Designing a small helical binder for FliJ

A glutamate flanked by two arginines marked the chosen site on FliJ, a flagellar protein, here from Micrococcales. Nearby lay several leucines and a helical face rich in alanine.

The target sequence: MQRLFPLAGLLRLRHLEQDRAAGELAEAHHRSRMLEDRRARTREQLHGSLGNPTNVRGLNALAAARASSRSMLADLDALGRTHATALASAQAAFATARAASIALEKLEVRHTEAVRAEDLREEQAVLDEISATRWHRDRTESETEGRDA

The starting binder, 74 residues long: ESEREIMLEVIETFKKALEVFKDNPDNKDIVDDALDRANKMEKLVKTSKNPDGLIGHFAKFLEEMVAAVRELQS

Predicted starting complex, target first:
Amino acid sequence: MQRLFPLAGLLRLRHLEQDRAAGELAEAHHRSRMLEDRRARTREQLHGSLGNPTNVRGLNALAAARASSRSMLADLDALGRTHATALASAQAAFATARAASIALEKLEVRHTEAVRAEDLREEQAVLDEISATRWHRDRTESETEGRDA
Amino acid sequence: ESEREIMLEVIETFKKALEVFKDNPDNKDIVDDALDRANKMEKLVKTSKNPDGLIGHFAKFLEEMVAAVRELQS
Repeated sequence: MQRLFPLAGLLRLRHLEQDRAAGELAEAHHRSRMLEDRRARTREQLHGSLGNPTNVRGLNALAAARASSRSMLADLDALGRTHATALASAQAAFATARAASIALEKLEVRHTEAVRAEDLREEQAVLDEISATRWHRDRTESETEGRDA
Repeated sequence: ESEREIMLEVIETFKKALEVFKDNPDNKDIVDDALDRANKMEKLVKTSKNPDGLIGHFAKFLEEMVAAVRELQS
């Protein structure tokens, strides 16, 4: 049995990839939060009136501002769907990276246990050989003594 | 937990993650190939009588799956 865990190099690579995926997930979460904040502010601006127009020119200016805010909201909603897809993808990538790391960690523990068990079996086999040699010698001496007696 | 149970849990996790990428039809070829490899690895884990060879196959499977997920992200 090989004493070193044969997949130790792969485990180190998987830990690095897990860290990278965790960073990418954190960035995807951050971008999603930032976008939600902007959508909320833009929605609030659309529902808030900054003034009461007193003439046709003022009414037209308000209508144009509201049309601009609605257009911005539509753009932010489209970007939100893109960010949600990227977040789901980052979550899936992190889940697989973490699962690979955990699996290899568990396999490493079992390899260590197997090496230790083999070491103990070898030690016991040596002890058993010593005991069997002594048992054989004691029986030979006892047989000879009983004959003489 | 047996080594095979550990491997099966990972395979299932990859299958679930690959479902996330199915919604984009541009990913179809990569996802289908990765799922086929996952199904084949699952069968090998359940039926193989060579535990030493199984670990080597699993290591190769992990490398292939991580590469596939990276490509799906790009």

The binder lay against the target with its first and third helices. All structures and effects on binding described here came from computer predictions, and none was measured.

The first variant changed the binder's S to T at position 2 and I to L at position 55. S2, in a loop, grazed target R110, while I55, in the third helix, rested on target L7. This form was predicted to grip the target more tightly and became the best design so far. T2 still only grazed R110, but L55 reached target P6 as well as L7, and binder E9 gained a salt bridge to target K106. Leucine, which branches farther from the backbone, may have fitted this nonpolar spot better, though neither substitution was tested alone.

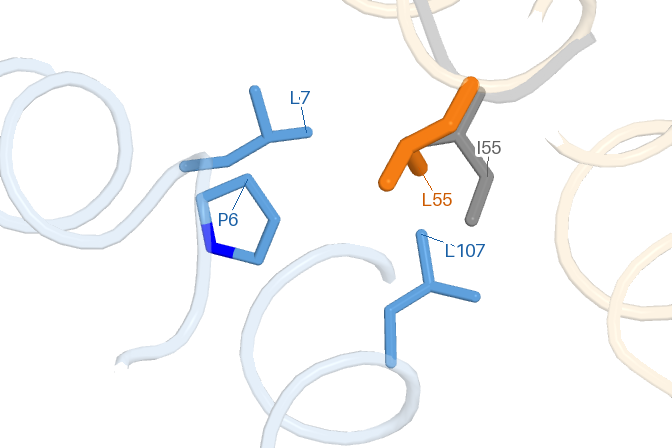
I to L at binder position 55 beside target P6, L7 and L107, with the old side chain gray, the new one orange and target residues blue. In every panel, a dashed line is a polar contact in that particular model; the description keeps to bonds found in a majority of the models.

Next came F to L at position 21 and R to E at position 70. Binder F21 lay on target S89 and A92; R70 formed a salt bridge with target E17 and leaned on R20 despite their like charges. For modelled binding, the pair was highly detrimental. No reliable placement of the binder emerged, so there were no new contacts to read. An acid facing E17 could plausibly have turned attraction into repulsion.

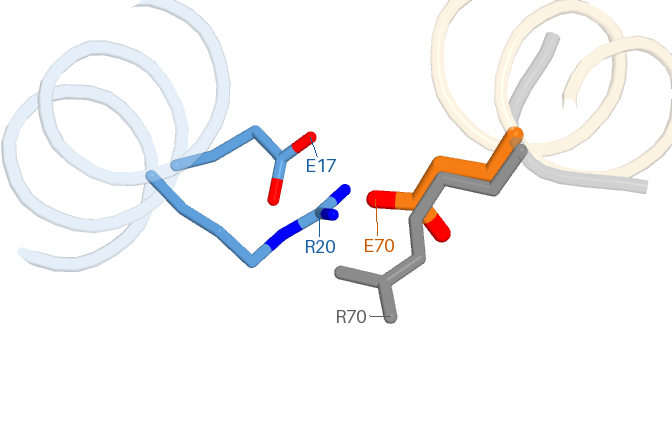
R to E at position 70, with target E17 and R20.

Another variant combined T to I at position 2, E to L at position 3 and E to D at position 63. T2 brushed target R110, E3 lay against target L107, and E63 against target L10. Predicted binding suffered badly, and the binder's position was uncertain. Glutamate can pack through its carbon stem, which is shorter in aspartate, but the cause of the loss remained open.

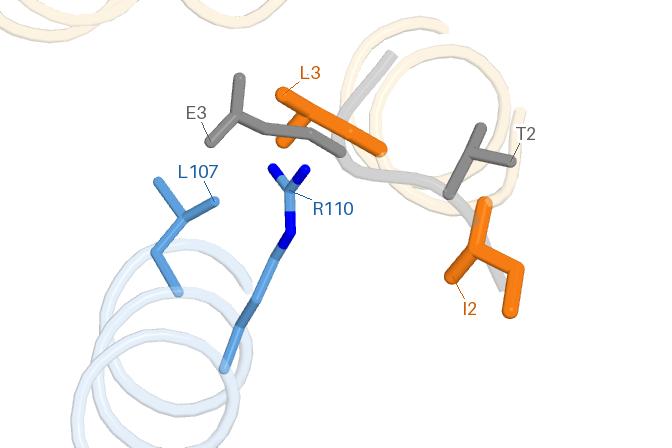
E to L at position 3 and T to I at position 2, with target L107 and R110.

I to Y at position 6 was then paired with V to L at position 20. Binder I6 sat among target A103, K106 and L107, and V20 on target A88 and A92. Computed affinity stood far below that of the best design so far, with no dependable model of the complex. Alanines let a partner helix approach closely, so larger side chains may have lacked room.

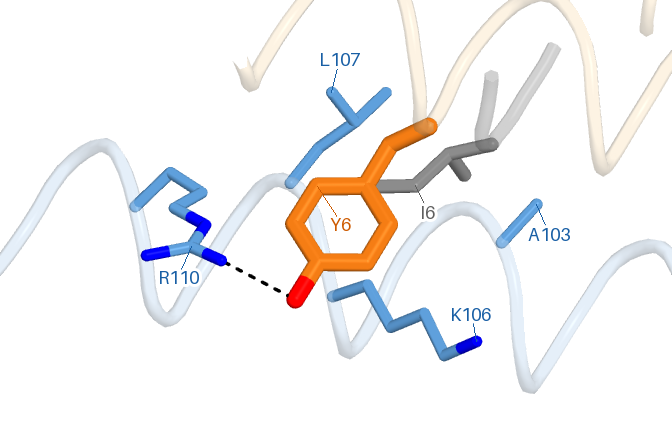
I to Y at position 6, with target A103, K106, L107 and R110.

The same substitutions, I to Y at position 6 and V to L at position 20, were tried with L to M at position 62, where the leucine touched target L104. This trio was predicted to weaken binding greatly, again without a trustworthy pose. Flexible methionine did not rescue the pair, and its own effect could not be judged.

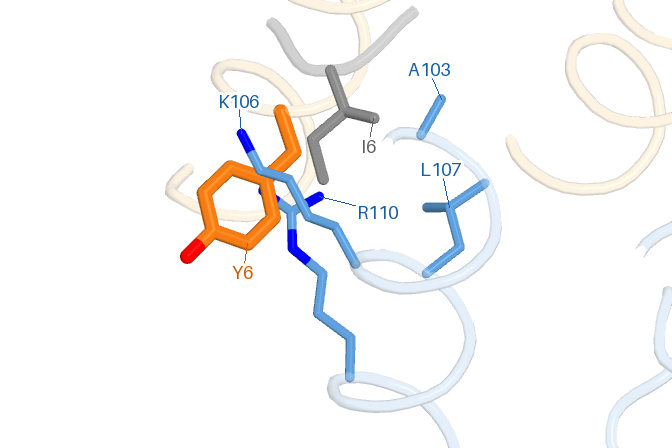
I to Y at position 6 in the triple variant, with target A103, K106, L107 and R110.

Three substitutions in the third helix followed: L to R at position 55, L to F at position 62 and R to K at position 70. The old residues met target P6 and L7, L104, and E17 and R20, respectively. Modelling suggested that the binder lost much affinity, and it could not be placed with confidence. A charge on a nonpolar patch and a rigid ring in place of leucine were both possible causes.

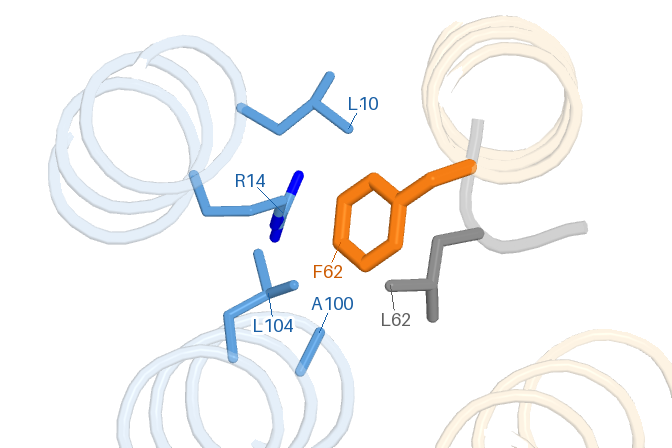
L to F at position 62, with target L10, R14, A100 and L104.

The next variant carried I to V at position 6, L to F at position 55 and R to Q at position 70. These altered the residues facing target A103, K106 and L107, target P6 and L7, and target E17 and R20, in that order. This form was expected to hold the target far less tightly, and its pose was unresolved. Valine offers less packing surface and glutamine cannot form a salt bridge, so several losses may have added up.

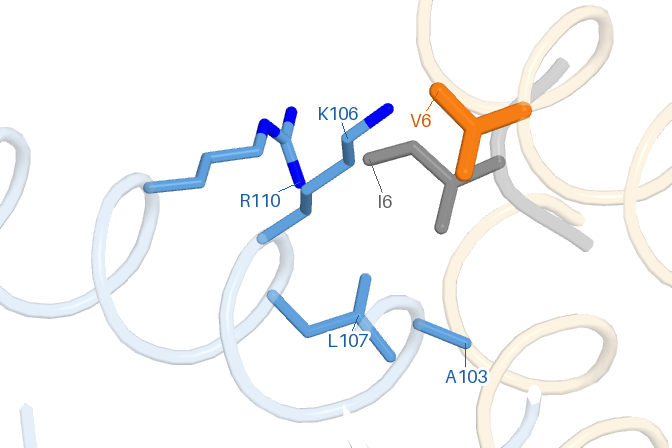
I to V at position 6, with target A103, K106, L107 and R110.

R to Y at position 70 came with Q to M at position 73. R70 paired with target E17, and Q73 rested on target A93. The computed effect on binding was strongly detrimental. M73 spread across target S89, A90 and A93, but Y70 merely skimmed target R20, and binder V66 lost touch with E17. The added packing apparently could not make up for the missing salt bridge.

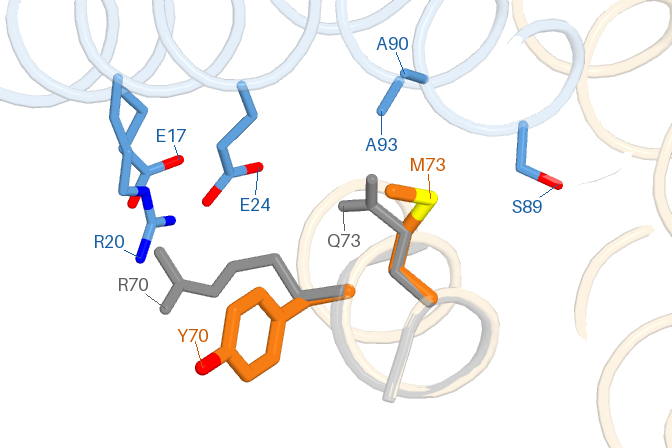
Q to M at position 73 and R to Y at position 70, with target E17, R20, E24, S89, A90 and A93.

L to I at position 55 restored the original residue opposite target P6 and L7, alongside L to Y at position 62, opposite target L104. Modelled binding suffered heavily, and no convincing pose was found. Since isoleucine had been compatible with the starting complex, suspicion fell mainly on tyrosine, perhaps too bulky for the space between the helices.

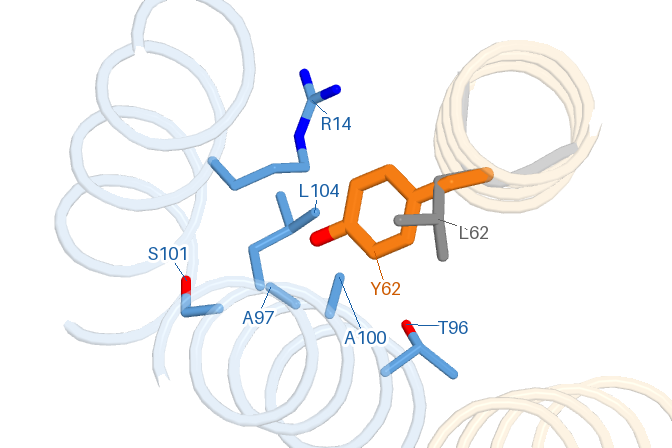
L to Y at position 62, laid onto the earlier design's pose, with target R14, T96, A97, A100, S101 and L104.

V to T at position 20 and F to Q at position 21 brought polar groups to residues that had covered target A88, S89 and A92. Predicted affinity fell below that of the best design so far. T20 kept only a faint touch on A92, while Q21 packed there and hydrogen bonded to S89 and the backbone of A88. Elsewhere, binder Q73 gained a hydrogen bond to target E24 and V66 left target R14. Exposed hydrogen bonds compete with water, and these may not have repaid the lost nonpolar packing.

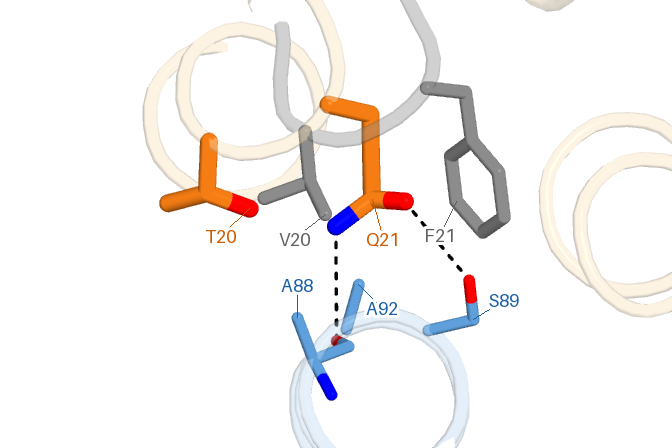
F to Q at position 21 and V to T at position 20, with target A88, S89 and A92.

Two charges were replaced next, by E to L at position 1 and R to L at position 70. E1 had a salt bridge to target K106 and a backbone hydrogen bond to R110, and R70 had its bridge to target E17. The calculations predicted much weaker binding. L1 made no lasting contact, L70 simply packed on E17, and binder E9 also lost its bridge to K106. Charge pairing at both ends of the interface therefore seemed useful.

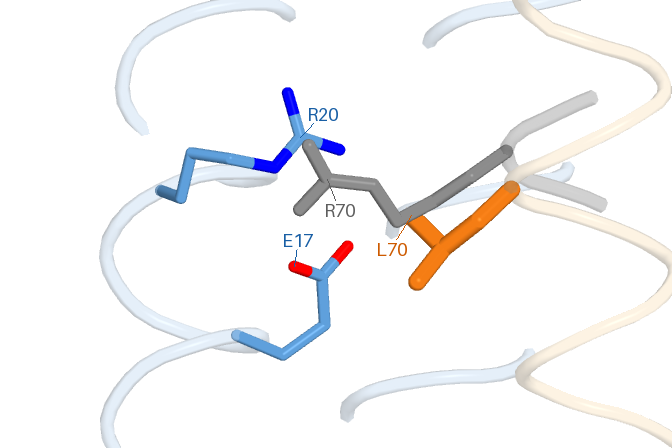
R to L at position 70, with target E17 and R20.

F to Y at position 58 was combined with Q to A at position 73, where the old residues lay on target L107 and A93, respectively. In the model, the binder lost a great deal of affinity and had no reliable placement. A hydroxyl beside leucine or the shortened side chain at 73 might have been responsible, but there were no contacts to decide between them.

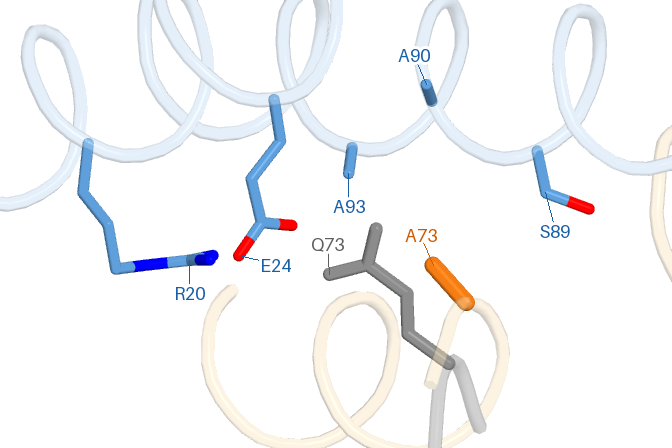
Q to A at position 73, with target R20, E24, S89, A90 and A93.

The middle of the first helix then received V to I at position 10, F to M at position 14 and A to N at position 17. The old residues touched target A99, T96 and A92, respectively. This form was predicted to bind more tightly and became the best design so far. I10 covered target A99 and A103, M14 stretched over T96, A99 and A100, and N17 packed on A95 and hydrogen bonded to T96. Binder I6 exchanged target A103 for R110, and T13 left A99. Longer or more flexible side chains probably followed this shallow surface better, although the credit belonged to the three together.

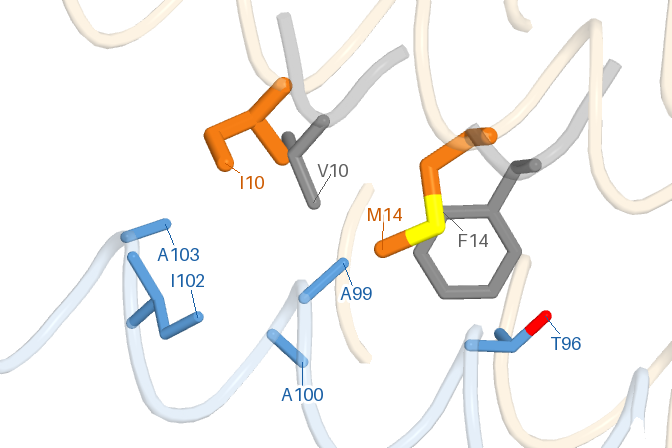
V to I at position 10 and F to M at position 14, with target T96, A99, A100, I102 and A103.

On this new background came F to L at position 58 and R to K at position 70. F58 now covered target A103 and L107, and R70 bridged to both E17 and E24 of the target. The pair proved very detrimental to predicted binding. L58 hardly reached L107, and K70 kept the bridge to E17 but not to E24; binder E1 also lost its bridge to target K106. The phenyl ring and arginine's broad charged tip may each have supplied reach that the replacements lacked.

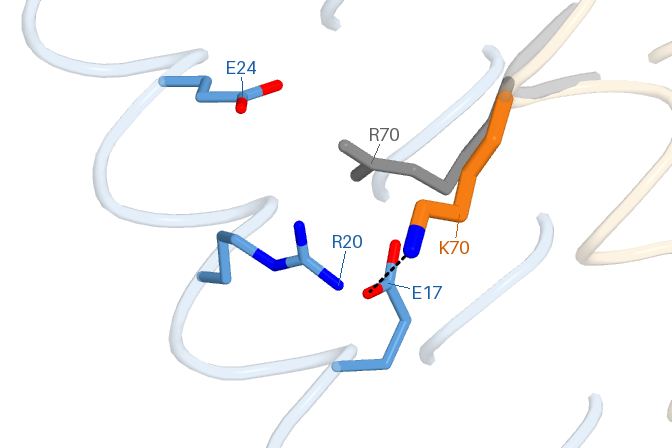
R to K at position 70, with target E17, R20 and E24.

Another variant joined I to L at position 10, M to T at position 65 and R to Y at position 70. I10 lay on target A99 and A103, M65 skimmed T96, and R70 held E17 and E24. Computed binding suffered. The binder's L10 kept both alanine contacts, T65 had no steady partner, and Y70 hydrogen bonded to target E17 and R20. Binder M14 withdrew from A99 and A100. Neutral hydrogen bonds may have been a poor exchange for salt bridges, with looser packing by M14 adding to the cost.

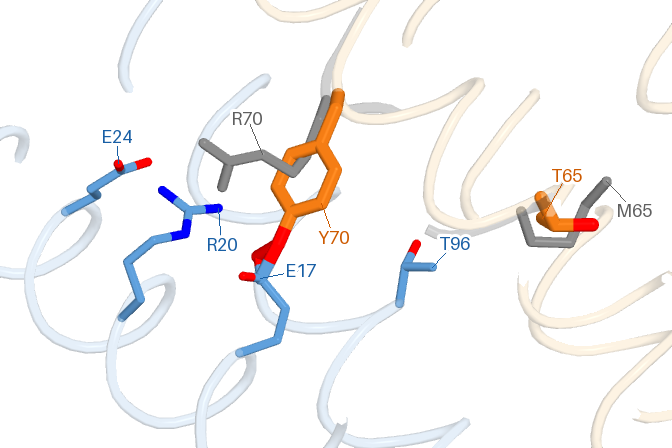
R to Y at position 70 and M to T at position 65, with target E17, R20, E24 and T96.

M to L at position 65 was also tried with V to Y at position 66. M65 grazed target T96, and V66 packed on target E17. Expected affinity ended well below that of the best design so far. L65 packed on T96, and Y66 lay against target R14 and E17, hydrogen bonding to the latter, but binder R70 lost its bridge to E17. Tyrosine seemed to have displaced arginine from a valuable partner.

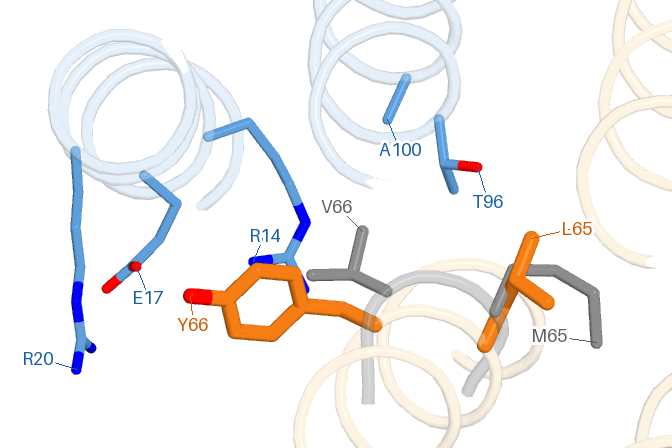
V to Y at position 66 and M to L at position 65, with target R14, E17, R20, T96 and A100.

The best design overall carried T2, I10, M14, N17 and L55. It was predicted to bind far better than the starting binder, with a confidently modelled interface.

Its sequence: ETEREIMLEIIETMKKNLEVFKDNPDNKDIVDDALDRANKMEKLVKTSKNPDGLLGHFAKFLEEMVAAVRELQS

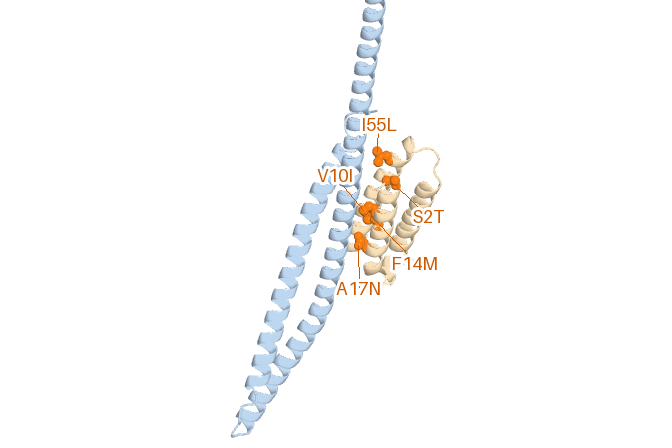
The whole final complex, with the target pale blue, the binder pale orange and side chains that differ from the start as orange spheres.

Because substitutions always came in groups, the lessons for single positions remained inferences. Along the target's alanine-rich face, the predictions favored nonpolar binder side chains of fitting size: I6, I10, M14, V20 and F21, with N17 supplying a hydrogen bond to target T96. On the third helix they favored L55 against target L7, F58 against A103 and L107, L62 against L104, and a small residue such as V66 beside E17. They also favored binder acids at positions 1 and 9 near target K106, and arginine at 70 to span target E17 and E24; every variant that replaced this arginine fared worse. The predictions argued against aromatic rings at binder positions 6, 62 and 66, against making 20 and 21 polar together, and against new contacts bought at the price of a salt bridge.